# Editing an antibody Fv against a YcbK family protein

A tyrosine on a loop of a YcbK family protein from Negativicutes marked the site studied here, where both chains of an antibody Fv met the target. All structures and outcomes were computational predictions, judged by interface scores rather than measured by experiment.

Target, possibly a single domain: MLSKYFYESELECKGYQRGNGCCNGLPADGMNVELMQKLDALREAVQRPVYVTSGYRCPIHNSKVSYATLSFHTKGMAADIYCDGMTVDELADKAVNIGFRGVERNYDMDYVHVDVRPEQYYFVHLNGADYECDGRGNII

Starting Fv: VH: QVKLQQSGAEFVKAGASVKLSCKTSGYTFTNFEMHWVKQSPGQGLEWIGEIDPYFDDTNYNQKFKGKATLTVDKSSSTAYMHLNSLTSEDSAVYYCTSQRRGLDSWGQGTTVTVSS VL: DIELTQSPLSLPVSLGDQASISCTSSQSALNENGILYLHWYLQKPGQSPKLLIYTASYRASGVPDRFSGSGSGTDFTLKISRVEAADLGIYFCSQRLDGQTTFGGGTKLEIK

Residues marked HC (heavy chain) or LC (light chain) belong to the antibody, and all others, including that tyrosine, Tyr67, to the target. Numbering is sequential along each chain. Each round edited the incumbent, the best design so far, and was compared with it.

## Round 1: HC glutamate 33 to aspartate, HC arginine 101 to isoleucine

HC Glu33 lay against Ala68, Thr69 and Leu70, hydrogen bonding to Thr69 and to the backbone of the last two. HC Arg101 touched Ala129.

The calculation strongly favored the pair, which became the incumbent. HC Asp33 kept both backbone bonds, and HC Ile101 still touched Ala129. A shorter acid may have fitted the loop more neatly, or a hydrocarbon may have suited alanine better than a charge did.

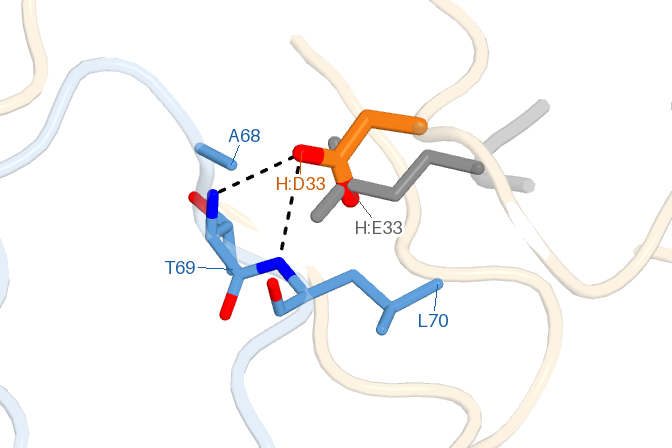
HC glutamate 33 to aspartate beside Ala68, Thr69 and Leu70, with the old side chain gray, the new one orange and the target blue. Here and below, any dashes link polar atoms that lie close in one sampled model; the description keeps to bonds found in a majority of the models.

## Round 2: LC tyrosine 37 to aspartate, LC aspartate 98 to glycine

LC Tyr37 rested on Ser66 and Tyr67, while LC Asp98 formed a salt bridge with Lys64.

The variant ranked far worse and could not be placed confidently. Losing either the ring or the charge pair could have been responsible.

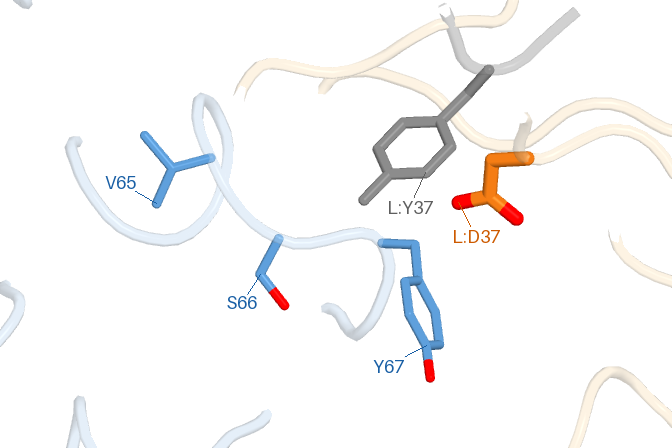
LC tyrosine 37 to aspartate near Val65, Ser66 and Tyr67.

## Round 3: HC aspartate 57 to tyrosine, LC tyrosine 58 to alanine, LC glycine 99 to lysine

HC Asp57 paired with Lys75, LC Tyr58 covered Asn127, and LC Gly99 grazed Ser63.

By the score this was far inferior, and its pose was uncertain. Tyrosine could not offset the charge of Lys75, one of several possible costs.

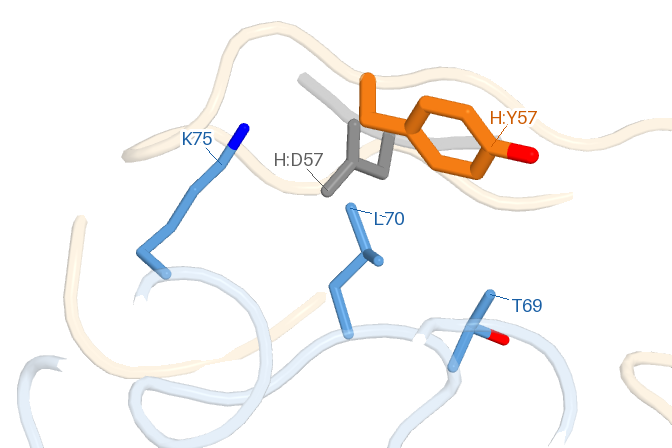
HC aspartate 57 to tyrosine near Thr69, Leu70 and Lys75.

## Round 4: HC aspartate 33 to tyrosine, HC tyrosine 54 to phenylalanine

HC Asp33 bonded to the backbone of Thr69 and Leu70. HC Tyr54 leaned on Phe72 and Pro118.

The calculation heavily disfavored these edits and gave no reliable pose. Crowding from a ring at HC 33 seemed a likelier cause than the missing hydroxyl at HC 54.

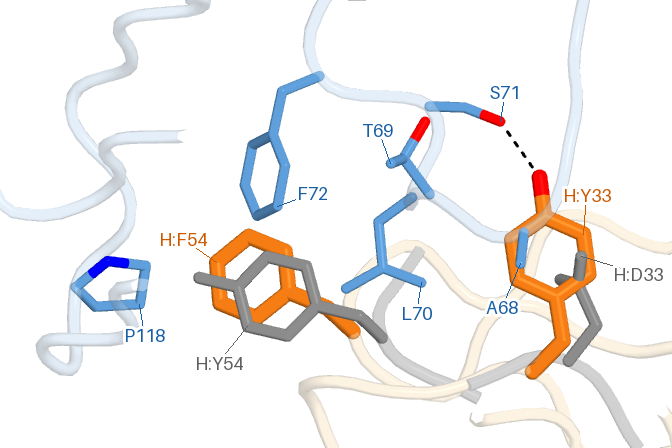
HC aspartate 33 to tyrosine and HC tyrosine 54 to phenylalanine, with Thr69, Leu70, Phe72 and Pro118.

## Round 5: HC asparagine 31 to arginine, HC leucine 103 to phenylalanine, LC arginine 96 to glutamine

HC Asn31 brushed Leu70, Arg117 and Tyr121, and HC Leu103 only just reached Tyr67. LC Arg96 lay against Tyr67 and hydrogen bonded to its backbone.

This design ranked better, and all three edits were carried forward. HC Arg31 rested on Tyr121 and formed a salt bridge with Glu132, a plausible but unisolated source of the gain. LC Gln96 preserved the arginine's contacts, while HC Phe103 made no steady ones. Elsewhere, HC Ile101 met Tyr67, new backbone bonds joined HC Arg100 to Tyr67 and LC Tyr54 to Asn127, and HC Glu50 lost its packing against Thr69.

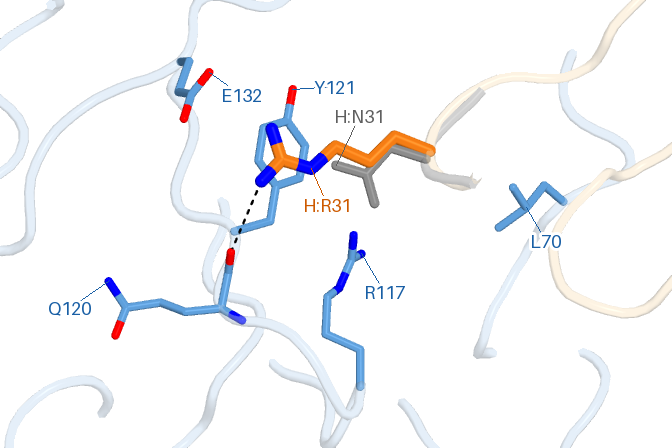
HC asparagine 31 to arginine near Arg117, Tyr121 and Glu132.

## Round 6: HC arginine 31 to proline, HC aspartate 57 to valine

The old residues made salt bridges with Glu132 and Lys75, respectively.

The result was far inferior by the score, with no dependable placement. Neither replacement carried a charge, so the lost bridges probably contributed.

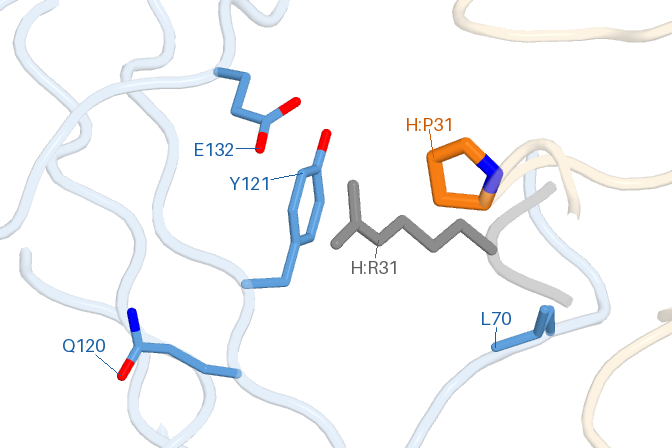
HC arginine 31 to proline, overlaid on the incumbent's pose near Tyr121 and Glu132.

## Round 7: HC glutamine 99 to leucine, LC tyrosine 37 to tryptophan

Both original side chains pressed against Tyr67.

The pair ranked far worse, and its pose was unresolved. Tryptophan was still aromatic, but may have been too bulky beside Tyr67. Leucine could also have been at fault.

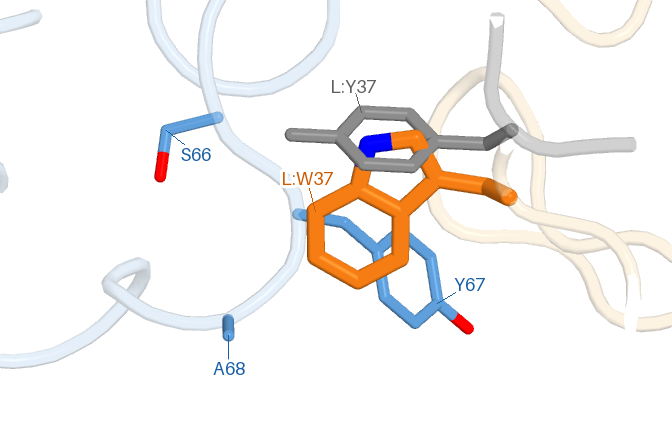
LC tyrosine 37 to tryptophan beside Ser66, Tyr67 and Ala68.

## Round 8: HC aspartate 33 to glutamate, HC glutamine 99 to glutamate

HC Asp33 held the backbone of Thr69 and Leu70, and HC Gln99 touched Tyr67.

The variant was strongly disfavored by the calculation and lacked a trustworthy pose. Since the starting Fv had accommodated HC Glu33, suspicion fell more on the new charge beside Tyr67.

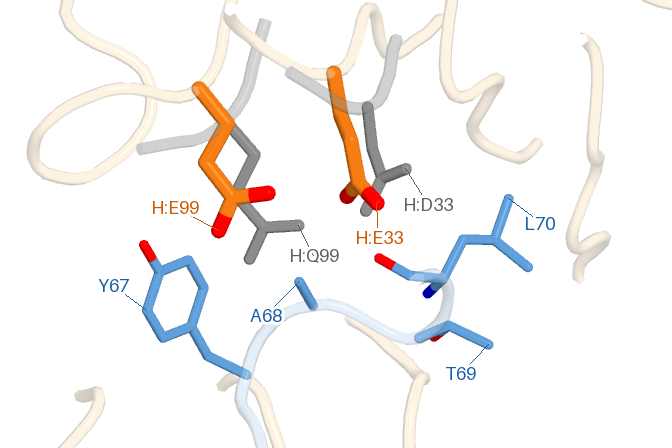
HC aspartate 33 and HC glutamine 99, each to glutamate, along Tyr67 to Leu70.

## Round 9: HC arginine 100 to leucine, LC tyrosine 54 to arginine

HC Arg100 had a backbone hydrogen bond with Tyr67. LC Tyr54, a framework residue, covered Gly128 and Ala129 and bonded to the backbone of Asn127.

These edits ranked much worse, leaving the placement uncertain. A flat ring may have suited those small residues better than a flexible, charged chain.

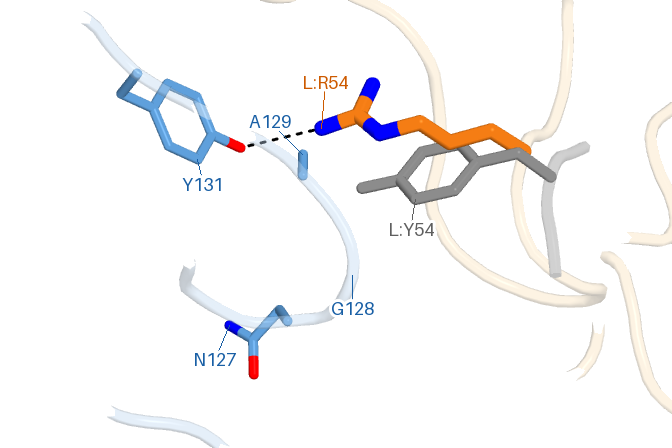
LC tyrosine 54 to arginine near Asn127, Gly128, Ala129 and Tyr131.

## Round 10: HC glutamine 99 to leucine, LC asparagine 31 to tyrosine, LC tyrosine 58 to lysine, LC aspartate 98 to lysine

HC Gln99 touched Tyr67, LC Asn31 skimmed Lys64 to Ser66, LC Tyr58 covered Asn127 and Gly128, and LC Asp98 paired with Lys64.

The score made this far inferior, and no clear pose emerged. Repulsion between LC Lys98 and Lys64 was one possible cause.

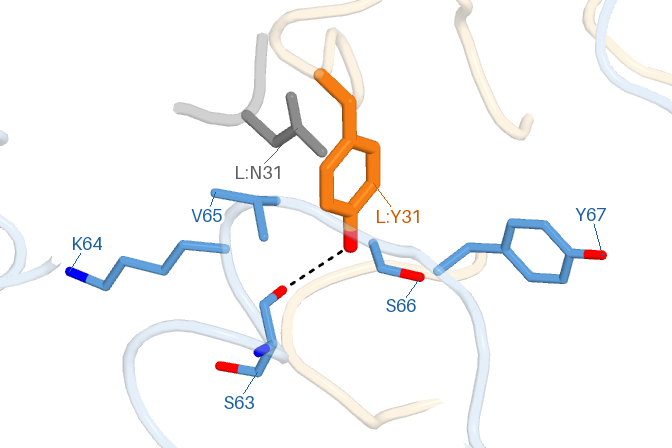
LC asparagine 31 to tyrosine beside Lys64, Val65 and Ser66.

## Round 11: LC asparagine 31 to arginine, LC asparagine 33 to tyrosine, LC tyrosine 37 to glutamine, LC tyrosine 58 to tryptophan

LC Asn31 skimmed Lys64 to Ser66, and LC Asn33 bonded to the backbone of Val65. LC Tyr37 met Tyr67, and LC Tyr58 met Asn127 and Gly128.

The calculation disfavored the set by a wide margin and could not place it reliably. Larger side chains may have crowded Val65, while glutamine offered Tyr67 no ring.

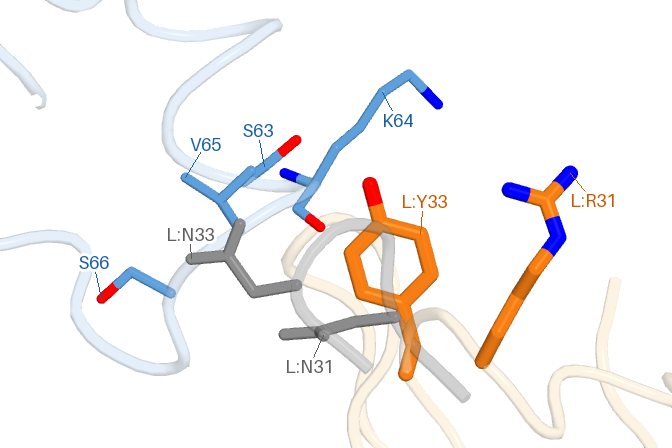
LC asparagine 33 to tyrosine and LC asparagine 31 to arginine, overlaid on the incumbent's pose near Lys64 and Val65.

## Round 12: HC aspartate 57 to leucine, LC aspartate 98 to asparagine

The aspartates paired with Lys75 and Lys64, respectively.

Without them the design ranked far worse and had no credible pose, perhaps because both lysines lost their counter-charges.

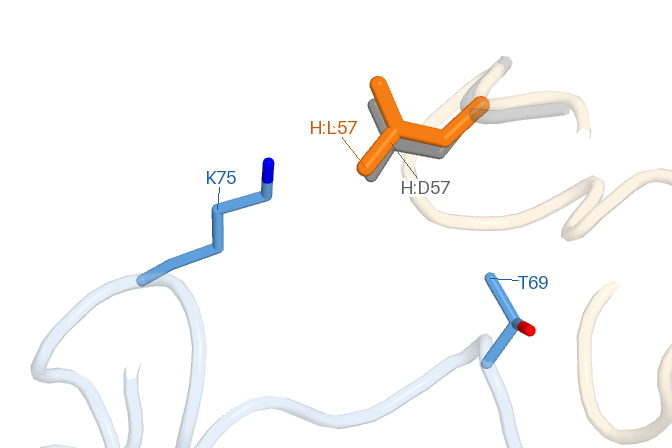
HC aspartate 57 to leucine, overlaid on the incumbent's pose near Thr69 and Lys75.

## Round 13: HC phenylalanine 55 to glutamate, LC tyrosine 37 to arginine, LC tyrosine 54 to aspartate, LC glycine 99 to valine

HC Phe55 lay on Phe72 and Lys75, LC Tyr37 on Tyr67, and LC Tyr54 along Asn127 to Ala129. LC Gly99 grazed Ser63.

This combination was far inferior by the score, its pose doubtful. Exchanging three rings for charges probably sacrificed packing.

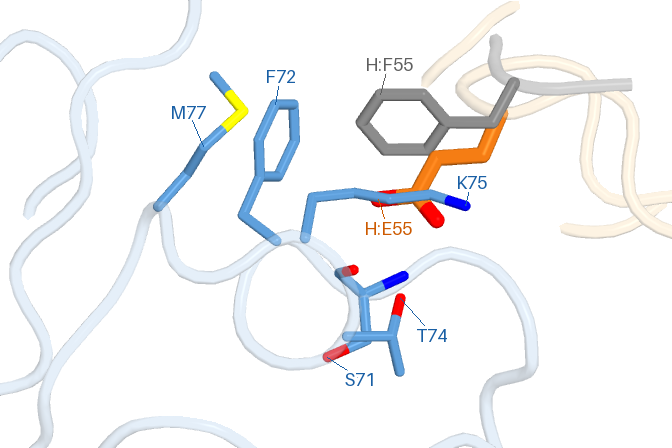
HC phenylalanine 55 to glutamate, overlaid on the incumbent's pose near Phe72, Lys75 and Met77.

## Round 14: HC arginine 31 to tyrosine, HC tyrosine 54 to lysine, HC aspartate 57 to glutamate, LC glycine 99 to threonine

HC Arg31 and HC Asp57 paired with Glu132 and Lys75. HC Tyr54 touched Leu70, Phe72 and Pro118, and LC Gly99 brushed Ser63.

The calculation sharply disfavored the variant and settled on no pose. Lysine may have suited the hydrophobic patch poorly, and tyrosine could not replace the bridge to Glu132.

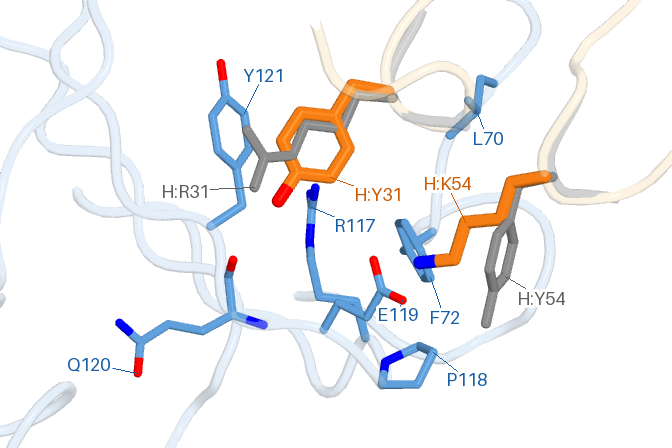
HC arginine 31 to tyrosine and HC tyrosine 54 to lysine, overlaid on the incumbent's pose near Phe72, Pro118 and Tyr121.

## Round 15: HC tyrosine 54 to leucine, HC glutamine 99 to threonine, LC alanine 56 to valine, LC glutamine 96 to arginine

HC Tyr54 touched Leu70, Phe72 and Pro118. HC Gln99 and LC Gln96 flanked Tyr67, and LC Ala56 had no steady contact.

Superior by the score, this set became the incumbent. HC Leu54 kept Phe72 and Pro118, suggesting that a nonpolar side chain sufficed. The restored LC Arg96 retained the backbone bond to Tyr67, HC Thr99 only grazed that residue, and LC Val56 made no lasting contact. HC Arg100 lost its bond, but LC His39 reached Tyr67, HC Phe103 met Tyr131, and HC Glu50 settled against Thr69. The gain may have reflected this wider repacking.

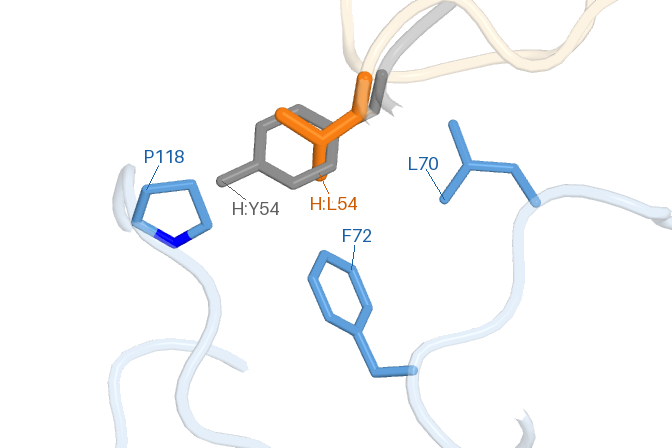
HC tyrosine 54 to leucine beside Leu70, Phe72 and Pro118.

## Round 16: LC glutamate 32 to arginine, LC aspartate 98 to threonine

LC Glu32 formed a salt bridge with Arg18 and lay against Lys64, the partner of LC Asp98.

The pair ranked far worse and could not be positioned with confidence. Removing two acids and adding a base probably conflicted with this positive patch.

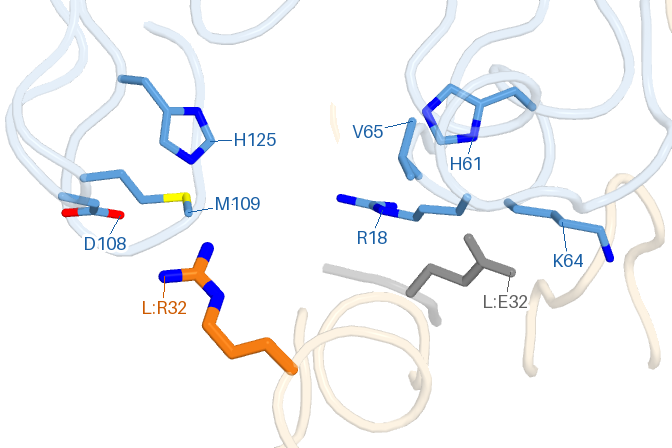
LC glutamate 32 to arginine, overlaid on the incumbent's pose near Arg18, His61 and Lys64.

## Round 17: HC proline 53 to tyrosine, LC aspartate 98 to asparagine

HC Pro53 brushed Leu70. LC Asp98 paired with Lys64 and shared a backbone hydrogen bond with Ser63.

The calculation strongly disfavored the edits, although a pose remained. LC Asn98 kept the backbone bond but lost the salt bridge, and HC Tyr53 found no steady partner. HC Ile101 and LC His39 left Tyr67, and HC Phe103 left Tyr131. New contacts with Leu70, Tyr67 and Ala129 apparently did not compensate. The lost charge, or a loop reshaped without its proline, could have been the cause.

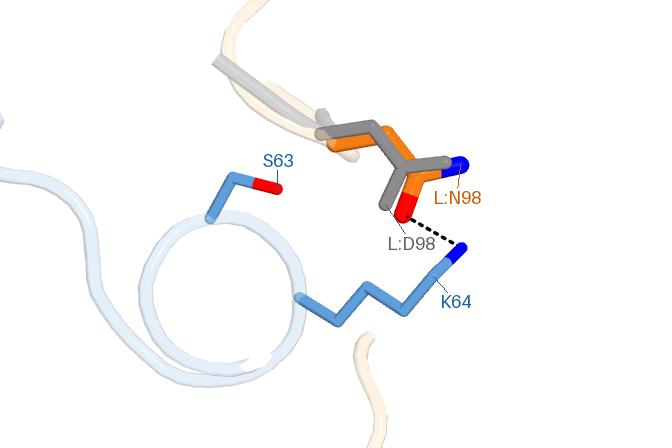
LC aspartate 98 to asparagine beside Ser63 and Lys64.

## The resulting design

The round 15 design was the overall best, ranking far better than the start with a confidently predicted interface. It carried HC Arg31, HC Asp33, HC Leu54, HC Thr99, HC Ile101, HC Phe103 and LC Val56.

Final Fv: VH: QVKLQQSGAEFVKAGASVKLSCKTSGYTFTRFDMHWVKQSPGQGLEWIGEIDPLFDDTNYNQKFKGKATLTVDKSSSTAYMHLNSLTSEDSAVYYCTSTRIGFDSWGQGTTVTVSS VL: DIELTQSPLSLPVSLGDQASISCTSSQSALNENGILYLHWYLQKPGQSPKLLIYTVSYRASGVPDRFSGSGSGTDFTLKISRVEAADLGIYFCSQRLDGQTTFGGGTKLEIK

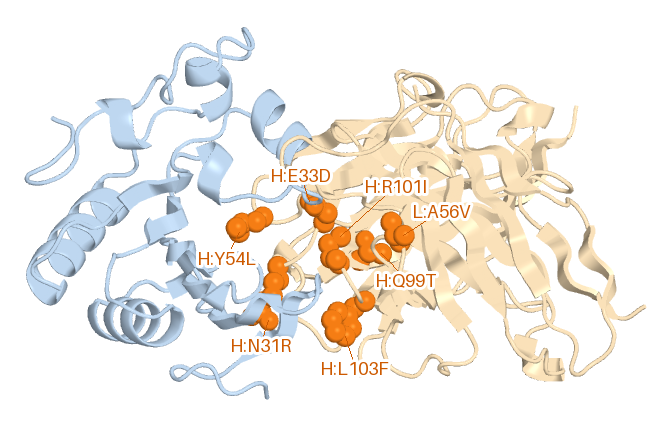
The final complex, with the target pale blue, the antibody pale orange and side chains differing from the start as orange spheres.

## What the predictions favor

The predictions favored enclosing Tyr67 with LC Tyr37, LC His39 and HC Ile101, with arginine or glutamine at LC 96 bonding to its backbone. Short polar side chains suited the neighboring backbone: HC Asp33 at Thr69 and Leu70, and LC Asn33 at Val65.

Around that center, the favored designs matched charges, with acids at LC 32, LC 98 and HC 57 for Arg18, Lys64 and Lys75, and arginine at HC 31 for Glu132. They covered Phe72 and Pro118 with hydrophobic residues at HC 54 and HC 55, and Asn127 to Ala129 with tyrosines at LC 54 and LC 58.

Every round changed several positions, so no single edit was proven decisive. The patterns to avoid were neutralizing or reversing those acids, replacing packing rings with charges, and adding bulk against the Tyr67 loop.